# Mutating a minibinder against a Microthrix DUF3703 protein

The starting design is a 70-residue minibinder that lays two helices against a DUF3703 domain-containing protein from Microthrix. Nothing here is measured: every structure and outcome is a prediction.

Target: MSGRVPAPLAERLDANLGDARLVASNGDVDRAWMLLEEAHVLSQPWAWPHVRVHLAMLALGWRLRDCTEVVGQALRVLVAGPGSLTGRYPEGNTGRAAEPATRTMPVPDHLRELLELRRG

Starting binder: SRRRRAREFKESARRIYRRAREEGESPEELRFLRRSLALALRLLTRVIGFSPEEIDEYMREFEEEFGLRD

A model of the two together, with the target as the first chain:
């Protein structure tokens, strides 16, 4: 079904996940969420990367005692793989629990080139 | 406390469902959402230490409210 994650995109995903954990541990919650939202936009076409990002969002919501994020991310962990495998994911969606899971959102320009690399 | 957190999880699930209704999701999408939220709540209560019996009791109200009991 889906191809392999292109190396530049995989590197960006790993960097965003690691950086989000780091800045969150330093109290910079807003930046942590921004990094995870970017990772979510990039990850949606691939089942495992998509699930990985939601697990990271779940962990952050748990640390912050944000029950809406925790519930929303738990739900998304359960459904993200099938969504990626079927191609039924809303482009540009940030992945945050406050947004409907099905809402298509504008893809930020700086991410658009990375998403075009999914053609192997 | 874990009981307070479980209540907050349930209220958050209701908020998520309400937002999906407000966004105009179809009846089929809303049914899938209700089932997915119920699974998420069962998972989360397991993680915070509820026994199976405690989870069933906790979930009874939610499942009746959302028409999820067979």
């Amino acid at each position: 079904m889906s191809g392999r994650v292109p190396a530049p995109l995989a590197e960006r995903l790993d960097a965003n996940l690691g950086d989000a954990r780091l800045v969150a541990s330093n109290g910079d919650v807003d930046r942590a969420w921004m990094l995870l939202e970017e990772a979510h936009v990039l990850s949606q076409p691939w089942a495992w990367p998509h699930v990985r990002v939601h697990l990271a969002m779940l962990a952050l919501g748990w640390r912050l005692r944000d029950c809406t994020e925790v519930v929303g991310q738990a739900l998304r962990v359960l459904v993200a793989g099938p969504g990626s495998l079927t191609g039924r994911y809303p482009e540009g969606n940030t992945g945050r629990a406050a947004e409907p899971a099905t809402r298509t959102m504008p893809v930020p320009d700086h991410l658009r080139e990375l998403l075009e690399l999914r053609r192997g | 406390s874990r009981r307070r957190r479980a209540r907050e999880f349930k209220e958050s699930a209701r908020r998520i469902y309400r937002r999906a209704r407000e966004e105009g999701e179809s009846p089929e999408e809303l049914r899938f959402l209700r089932r997915s939220l119920a699974l998420a709540l069962r998972l989360l209560t397991r993680v915070i230490g509820f026994s199976p019996e405690e989870i069933d009791e906790y979930m009874r109200e939610f499942e009746e409210e959302f028409g999820l009991r067979d």

Binder F9, I16, L37, A40, L44, V47 and I48 cover a largely hydrophobic, helical target surface formed by W62, C67, V70, V71, A74 and L75. Binder S12 and R15 hydrogen-bond to target T68, while binder E23 and E25 reach a target loop at P100 and T102. Each step mutates the best design so far, which we call the template.

## Step 1: S12L+L44W

S12L+L44W seems to diminish predicted affinity, and the variant cannot be placed reliably. Binder S12 hydrogen-bonds to target T68, including its backbone, which a leucine side chain cannot do. Binder L44 sits against target V70, V71 and A74, where tryptophan may be too bulky. Either change could be responsible.

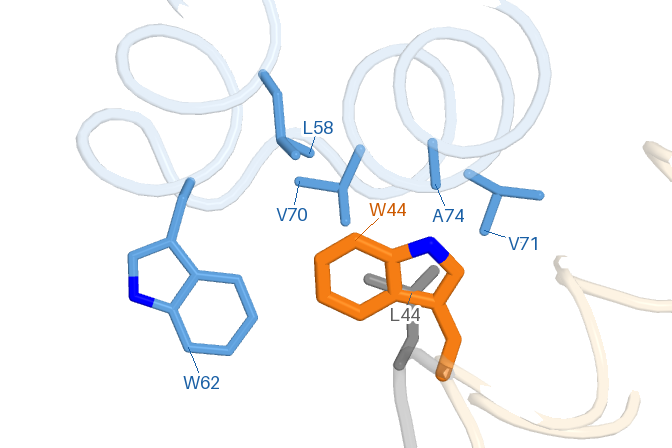
L44W beside target W62, V70, V71 and A74, with the old side chain gray, the new one orange and target residues blue. These views use one predicted model apiece and draw its polar contacts as dashes; only those that persist from model to model count as bonds in the text.

## Step 2: R5N+A13K

Modelled binding deteriorates after R5N+A13K, leaving the binder's position uncertain. Removing binder R5 should relieve repulsion from target R65. However, binder A13 grazes target V71, and a long, charged lysine may be awkward so near that hydrophobic surface.

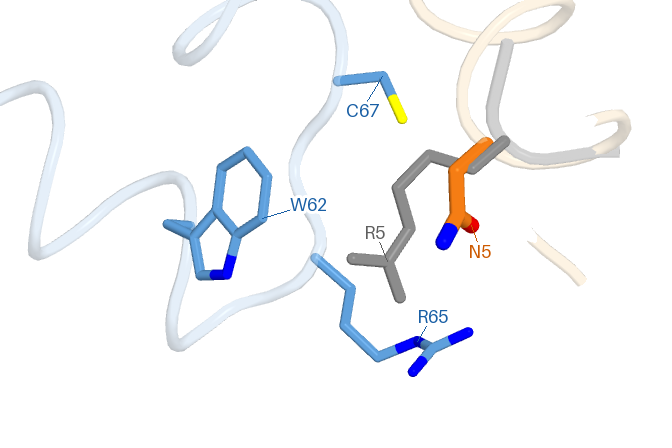
R5N overlaid on the earlier pose, near target W62, R65 and C67.

## Step 3: R4Y+E23N+L44W

For predicted binding, R4Y+E23N+L44W is detrimental, and no dependable complex emerges. Binder R4 has no persistent target contact, whereas E23 leans on target P100, which the shorter asparagine might miss. The recurring tryptophan at 44 is a suspect, though it is not tested alone.

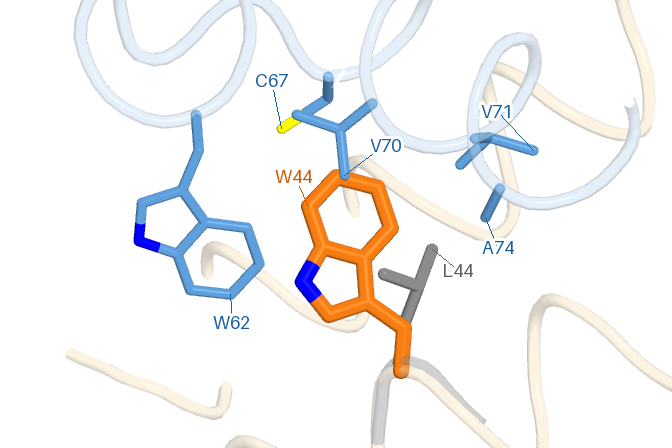
L44W overlaid on the earlier pose, with target V70, V71 and A74.

## Step 4: F9Y+L44W

F9Y+L44W appears to lower computed affinity, again without a settled pose. Binder F9 nestles among target W62, C67, V70 and V71. Tyrosine adds a hydroxyl that may lack a partner there, while tryptophan could crowd the same two valines.

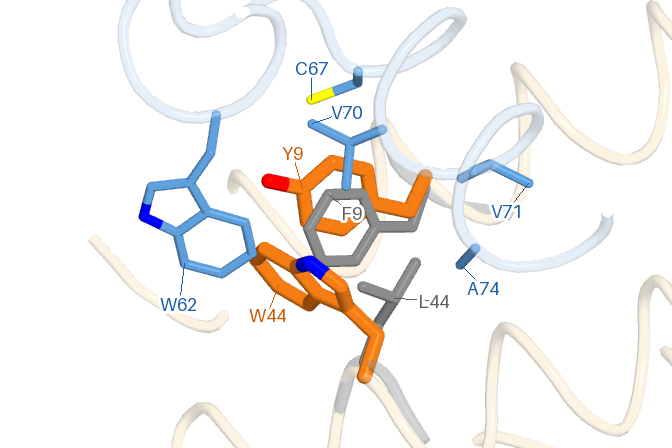
F9Y and L44W overlaid on the earlier pose, against target W62, C67, V70, V71 and A74.

## Step 5: E25R+I48T

Predicted binding weakens after E25R+I48T, and the docking becomes ambiguous. E25, in the binder's loop, hydrogen-bonds to target T102; arginine reverses its charge close to target R103. Threonine at binder 48 offers less hydrophobic surface to target W62. Both edges of the interface may suffer.

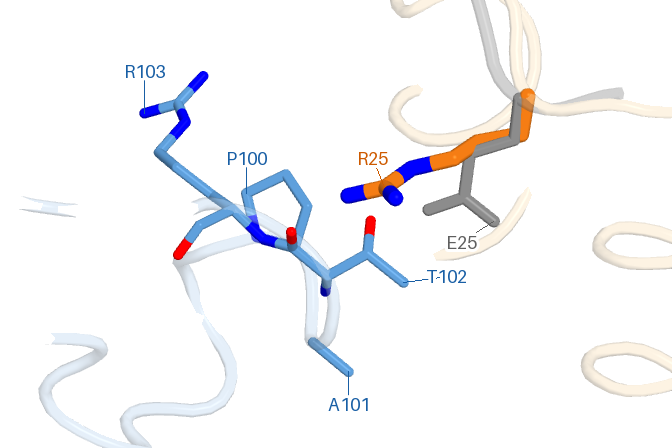
E25R overlaid on the earlier pose, beside target P100, T102 and R103.

## Step 6: F9I+I48L

F9I+I48L is unfavorable for modelled binding and yields no trustworthy arrangement. Both original binder residues touch target W62. The replacements remain hydrophobic, so shape is the likelier problem: position 9 loses its ring and position 48 changes its branching.

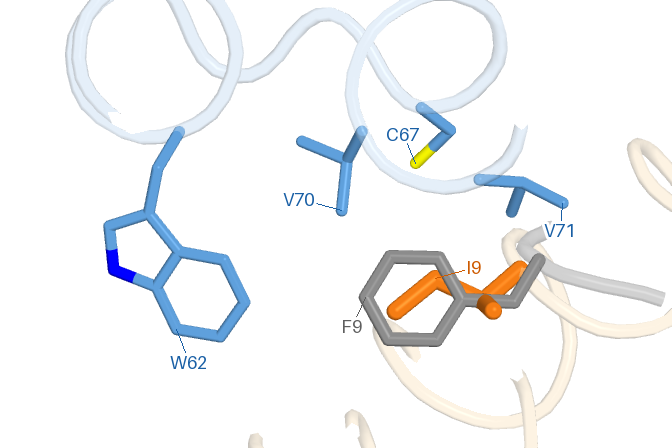
F9I among target W62, C67, V70 and V71.

## Step 7: E8R+S36A

E8R+S36A seems to enhance predicted affinity and becomes the template. Binder R8 rests against target C67 as the glutamate did, and A36 keeps the serine's contact with target L75. The unchanged partners do not explain the gain, although alanine favors a helix and plausibly suits a leucine neighbor better than a hydroxyl does.

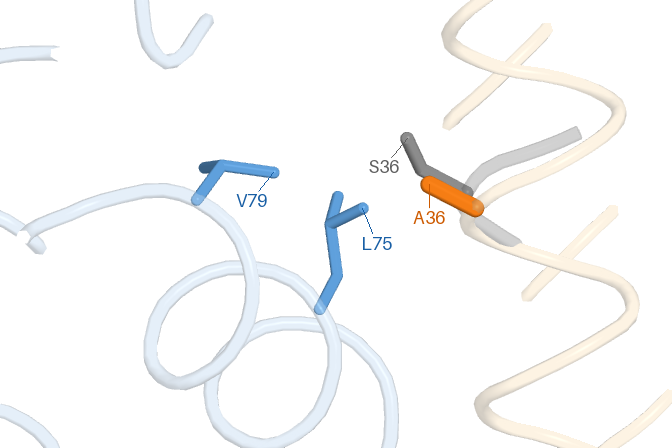
S36A next to target L75 and V79.

## Step 8: F9W+V47I

Computed binding improves greatly after F9W+V47I, and both mutations are carried forward. In the template, binder F9 contacts target C67, V70 and V71 but no longer W62; tryptophan reaches all of them. Binder I47 only brushes W62, which the valine sat against, and binder E23 loses its contact with target P100. The larger ring filling this patch is the natural explanation, but the two mutations are not separated.

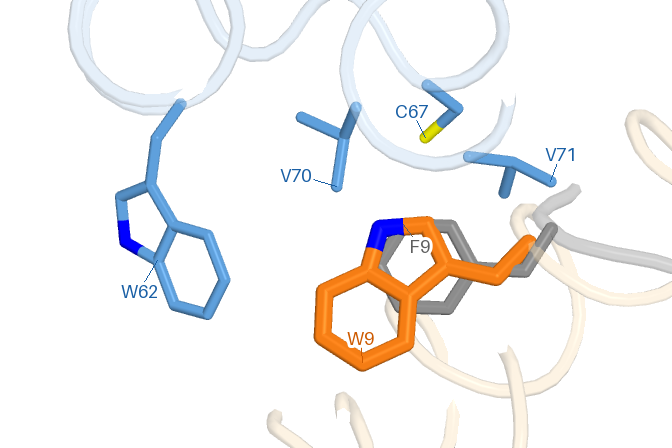
F9W against target W62, C67, V70 and V71.

## Step 9: L44V+I48L

For predicted binding, L44V+I48L is strongly detrimental, with no credible pose. Valine at binder 44 may fall short of target V70, V71 and A74, and leucine at 48 may meet target W62 less snugly than isoleucine.

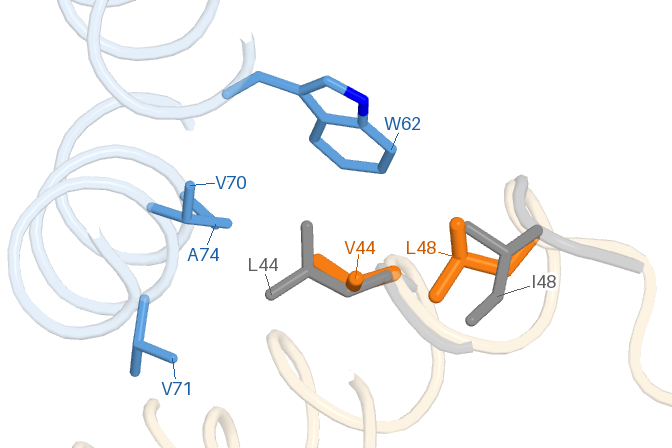
L44V and I48L overlaid on the earlier pose, with target W62, V70, V71 and A74.

## Step 10: R5I+W9Q

R5I+W9Q appears to cut modelled affinity sharply, and the binder docks differently. Binder I5 escapes the like charge of target R65 but finds no lasting contact. Q9 gives up the tryptophan's whole patch and merely skims target L78, suggesting that the aromatic ring helps fix the pose.

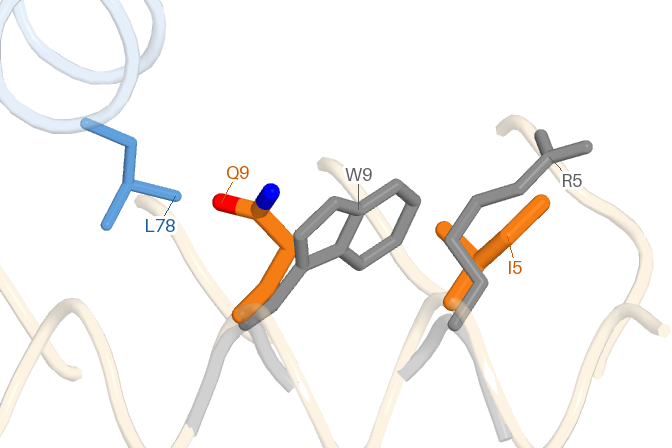
W9Q and R5I with the old binder laid onto the new pose, showing target L78.

## Step 11: R5I+R8K

Predicted binding deteriorates markedly after R5I+R8K. The repulsion between binder R5 and target R65 disappears, and binder K8 still lies against target C67. Binder E23 and L39 even gain contacts with target P100 and L78, respectively. These contacts do not account for the loss.

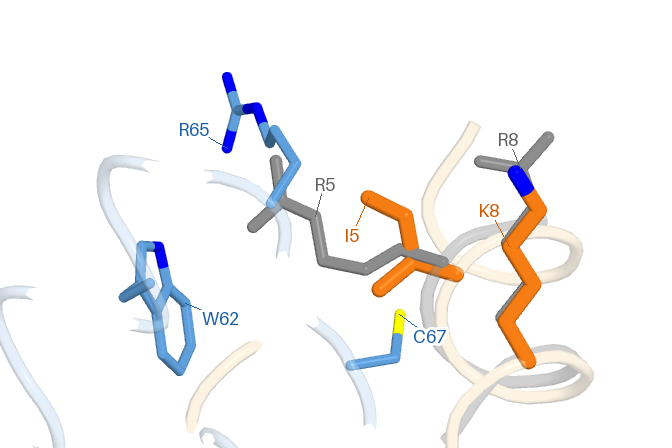
R5I and R8K near target W62, R65 and C67.

## Step 12: E23L+L44F

E23L+L44F is very damaging to computed binding and leaves the complex ill defined. In this template binder E23 forms a salt bridge with target R103, which leucine cannot make. Phenylalanine at binder 44 brings a rigid ring to target V70, V71 and A74, where leucine may simply fit better.

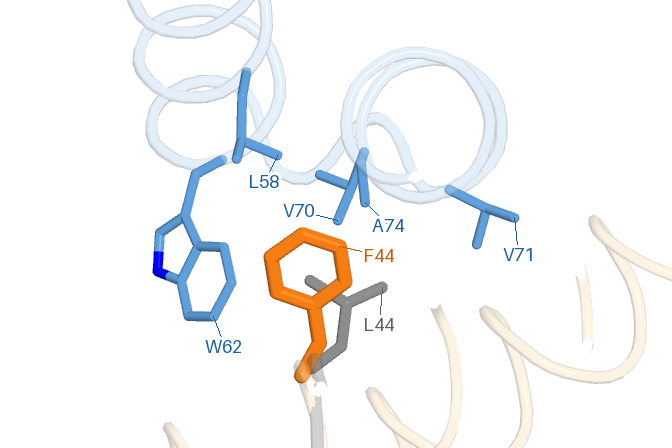
L44F overlaid on the earlier pose, facing target V70, V71 and A74.

## Step 13: R5L+E25Q+L37M

R5L+E25Q+L37M seems to diminish predicted affinity substantially. Binder L5 trades proximity to target R65 for a glancing touch on C67. Binder Q25 grazes target T102, as E25 does in this template, and M37 preserves the contact with target L75. So little changes that the cause is unclear.

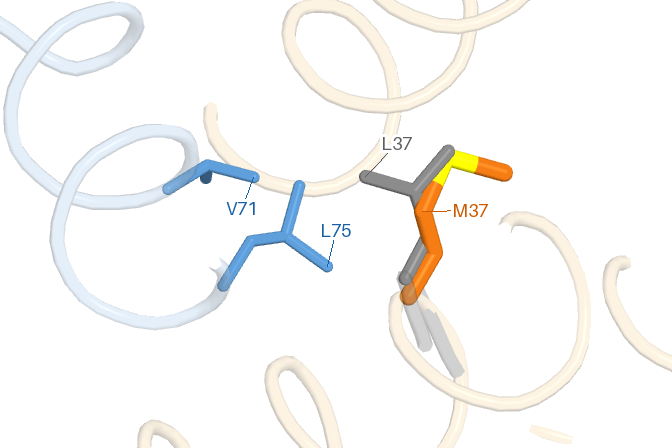
L37M beside target V71 and L75.

## Step 14: E23K+F32L+A40L

Modelled binding falls steeply after E23K+F32L+A40L, and no pose is convincing. Lysine at binder 23 replaces the salt bridge to target R103 with a like charge, and L32 offers target V79 less surface than phenylalanine. Binder A40 lies close against target A74 and L75, probably with little room for leucine.

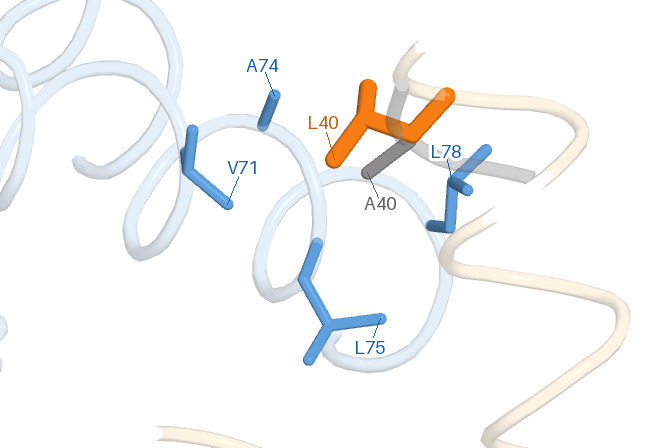
A40L facing target V71, A74, L75 and L78.

## Step 15: E23Y+R31T+R46I

For predicted binding, E23Y+R31T+R46I is beneficial, and it becomes the template. Binder Y23 exchanges the salt bridge for packing against target P100 and R103, both good partners for an aromatic ring. Binder L33 takes over from L37 at target L75, and binder R19 loses its hydrogen bond to the backbone of target A98. Positions 31 and 46 make no consistent target contact before or after, so tyrosine is the likeliest contributor, though indirect effects remain possible.

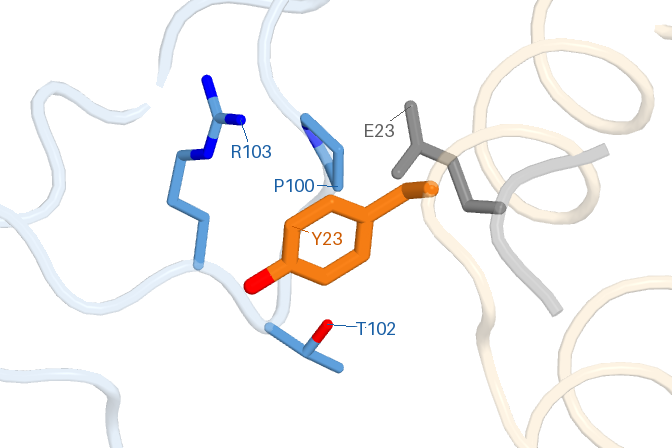
E23Y beside target P100, T102 and R103.

## Step 16: R8K+E25V+E29D

R8K+E25V+E29D appears to reduce computed affinity severely, and the binder's placement becomes doubtful. Valine cannot keep the hydrogen bond that binder E25 makes here to target T102, and shortening binder E29 may remove its light touch on the same residue. R8K also alters the side chain against target C67, so the blame cannot be assigned.

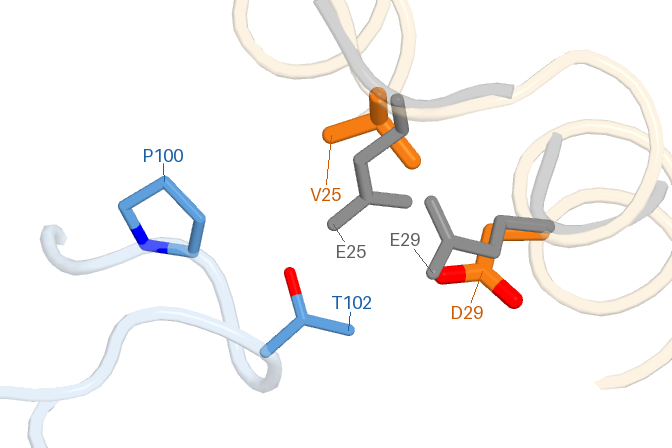
E25V and E29D overlaid on the earlier pose, near target P100 and T102.

## The final design

The best design comes from step 15 and carries E8R+F9W+E23Y+R31T+S36A+R46I+V47I. It is predicted to bind far better than the start, with a confidently modelled interface.

Final binder: SRRRRARRWKESARRIYRRAREYGESPEELTFLRRALALALRLLTIIIGFSPEEIDEYMREFEEEFGLRD

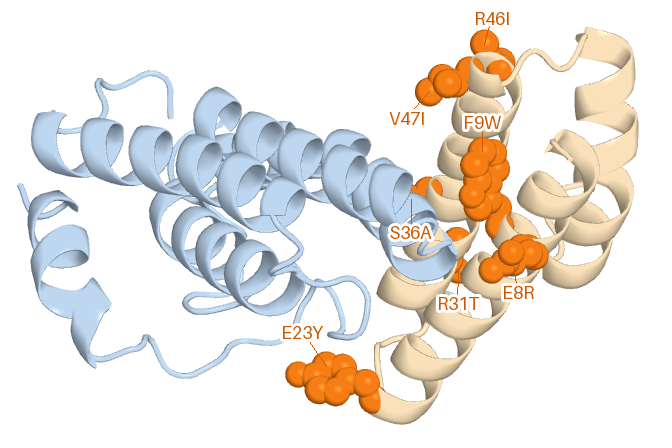
The final complex, with the target pale blue, the binder pale orange and side chains that differ from the start as orange spheres.

## What this target wants

The predictions favor a closely fitted hydrophobic core: tryptophan at binder 9 against target W62, C67, V70 and V71, leucine at 44 beside it, and isoleucine at 48 against W62. Small alanines at binder 36 and 40 face target L75, with I16, F32, L33 and L39 extending the hydrophobic surface.

Around that core, the favored design keeps binder S12 and R15 hydrogen-bonded to target T68, and R8 against target C67. At the target's loop it uses tyrosine at binder 23 against P100 and R103, and glutamate at 25 to bond with T102.

The predictions argue against shrinking binder 9 or making it more polar, resizing L44, enlarging A40, and placing positive charge at 23 or 25. No variant that replaces binder R5 improves, despite its proximity to target R65. Because mutations always come in combination, these preferences are inferences rather than isolated effects.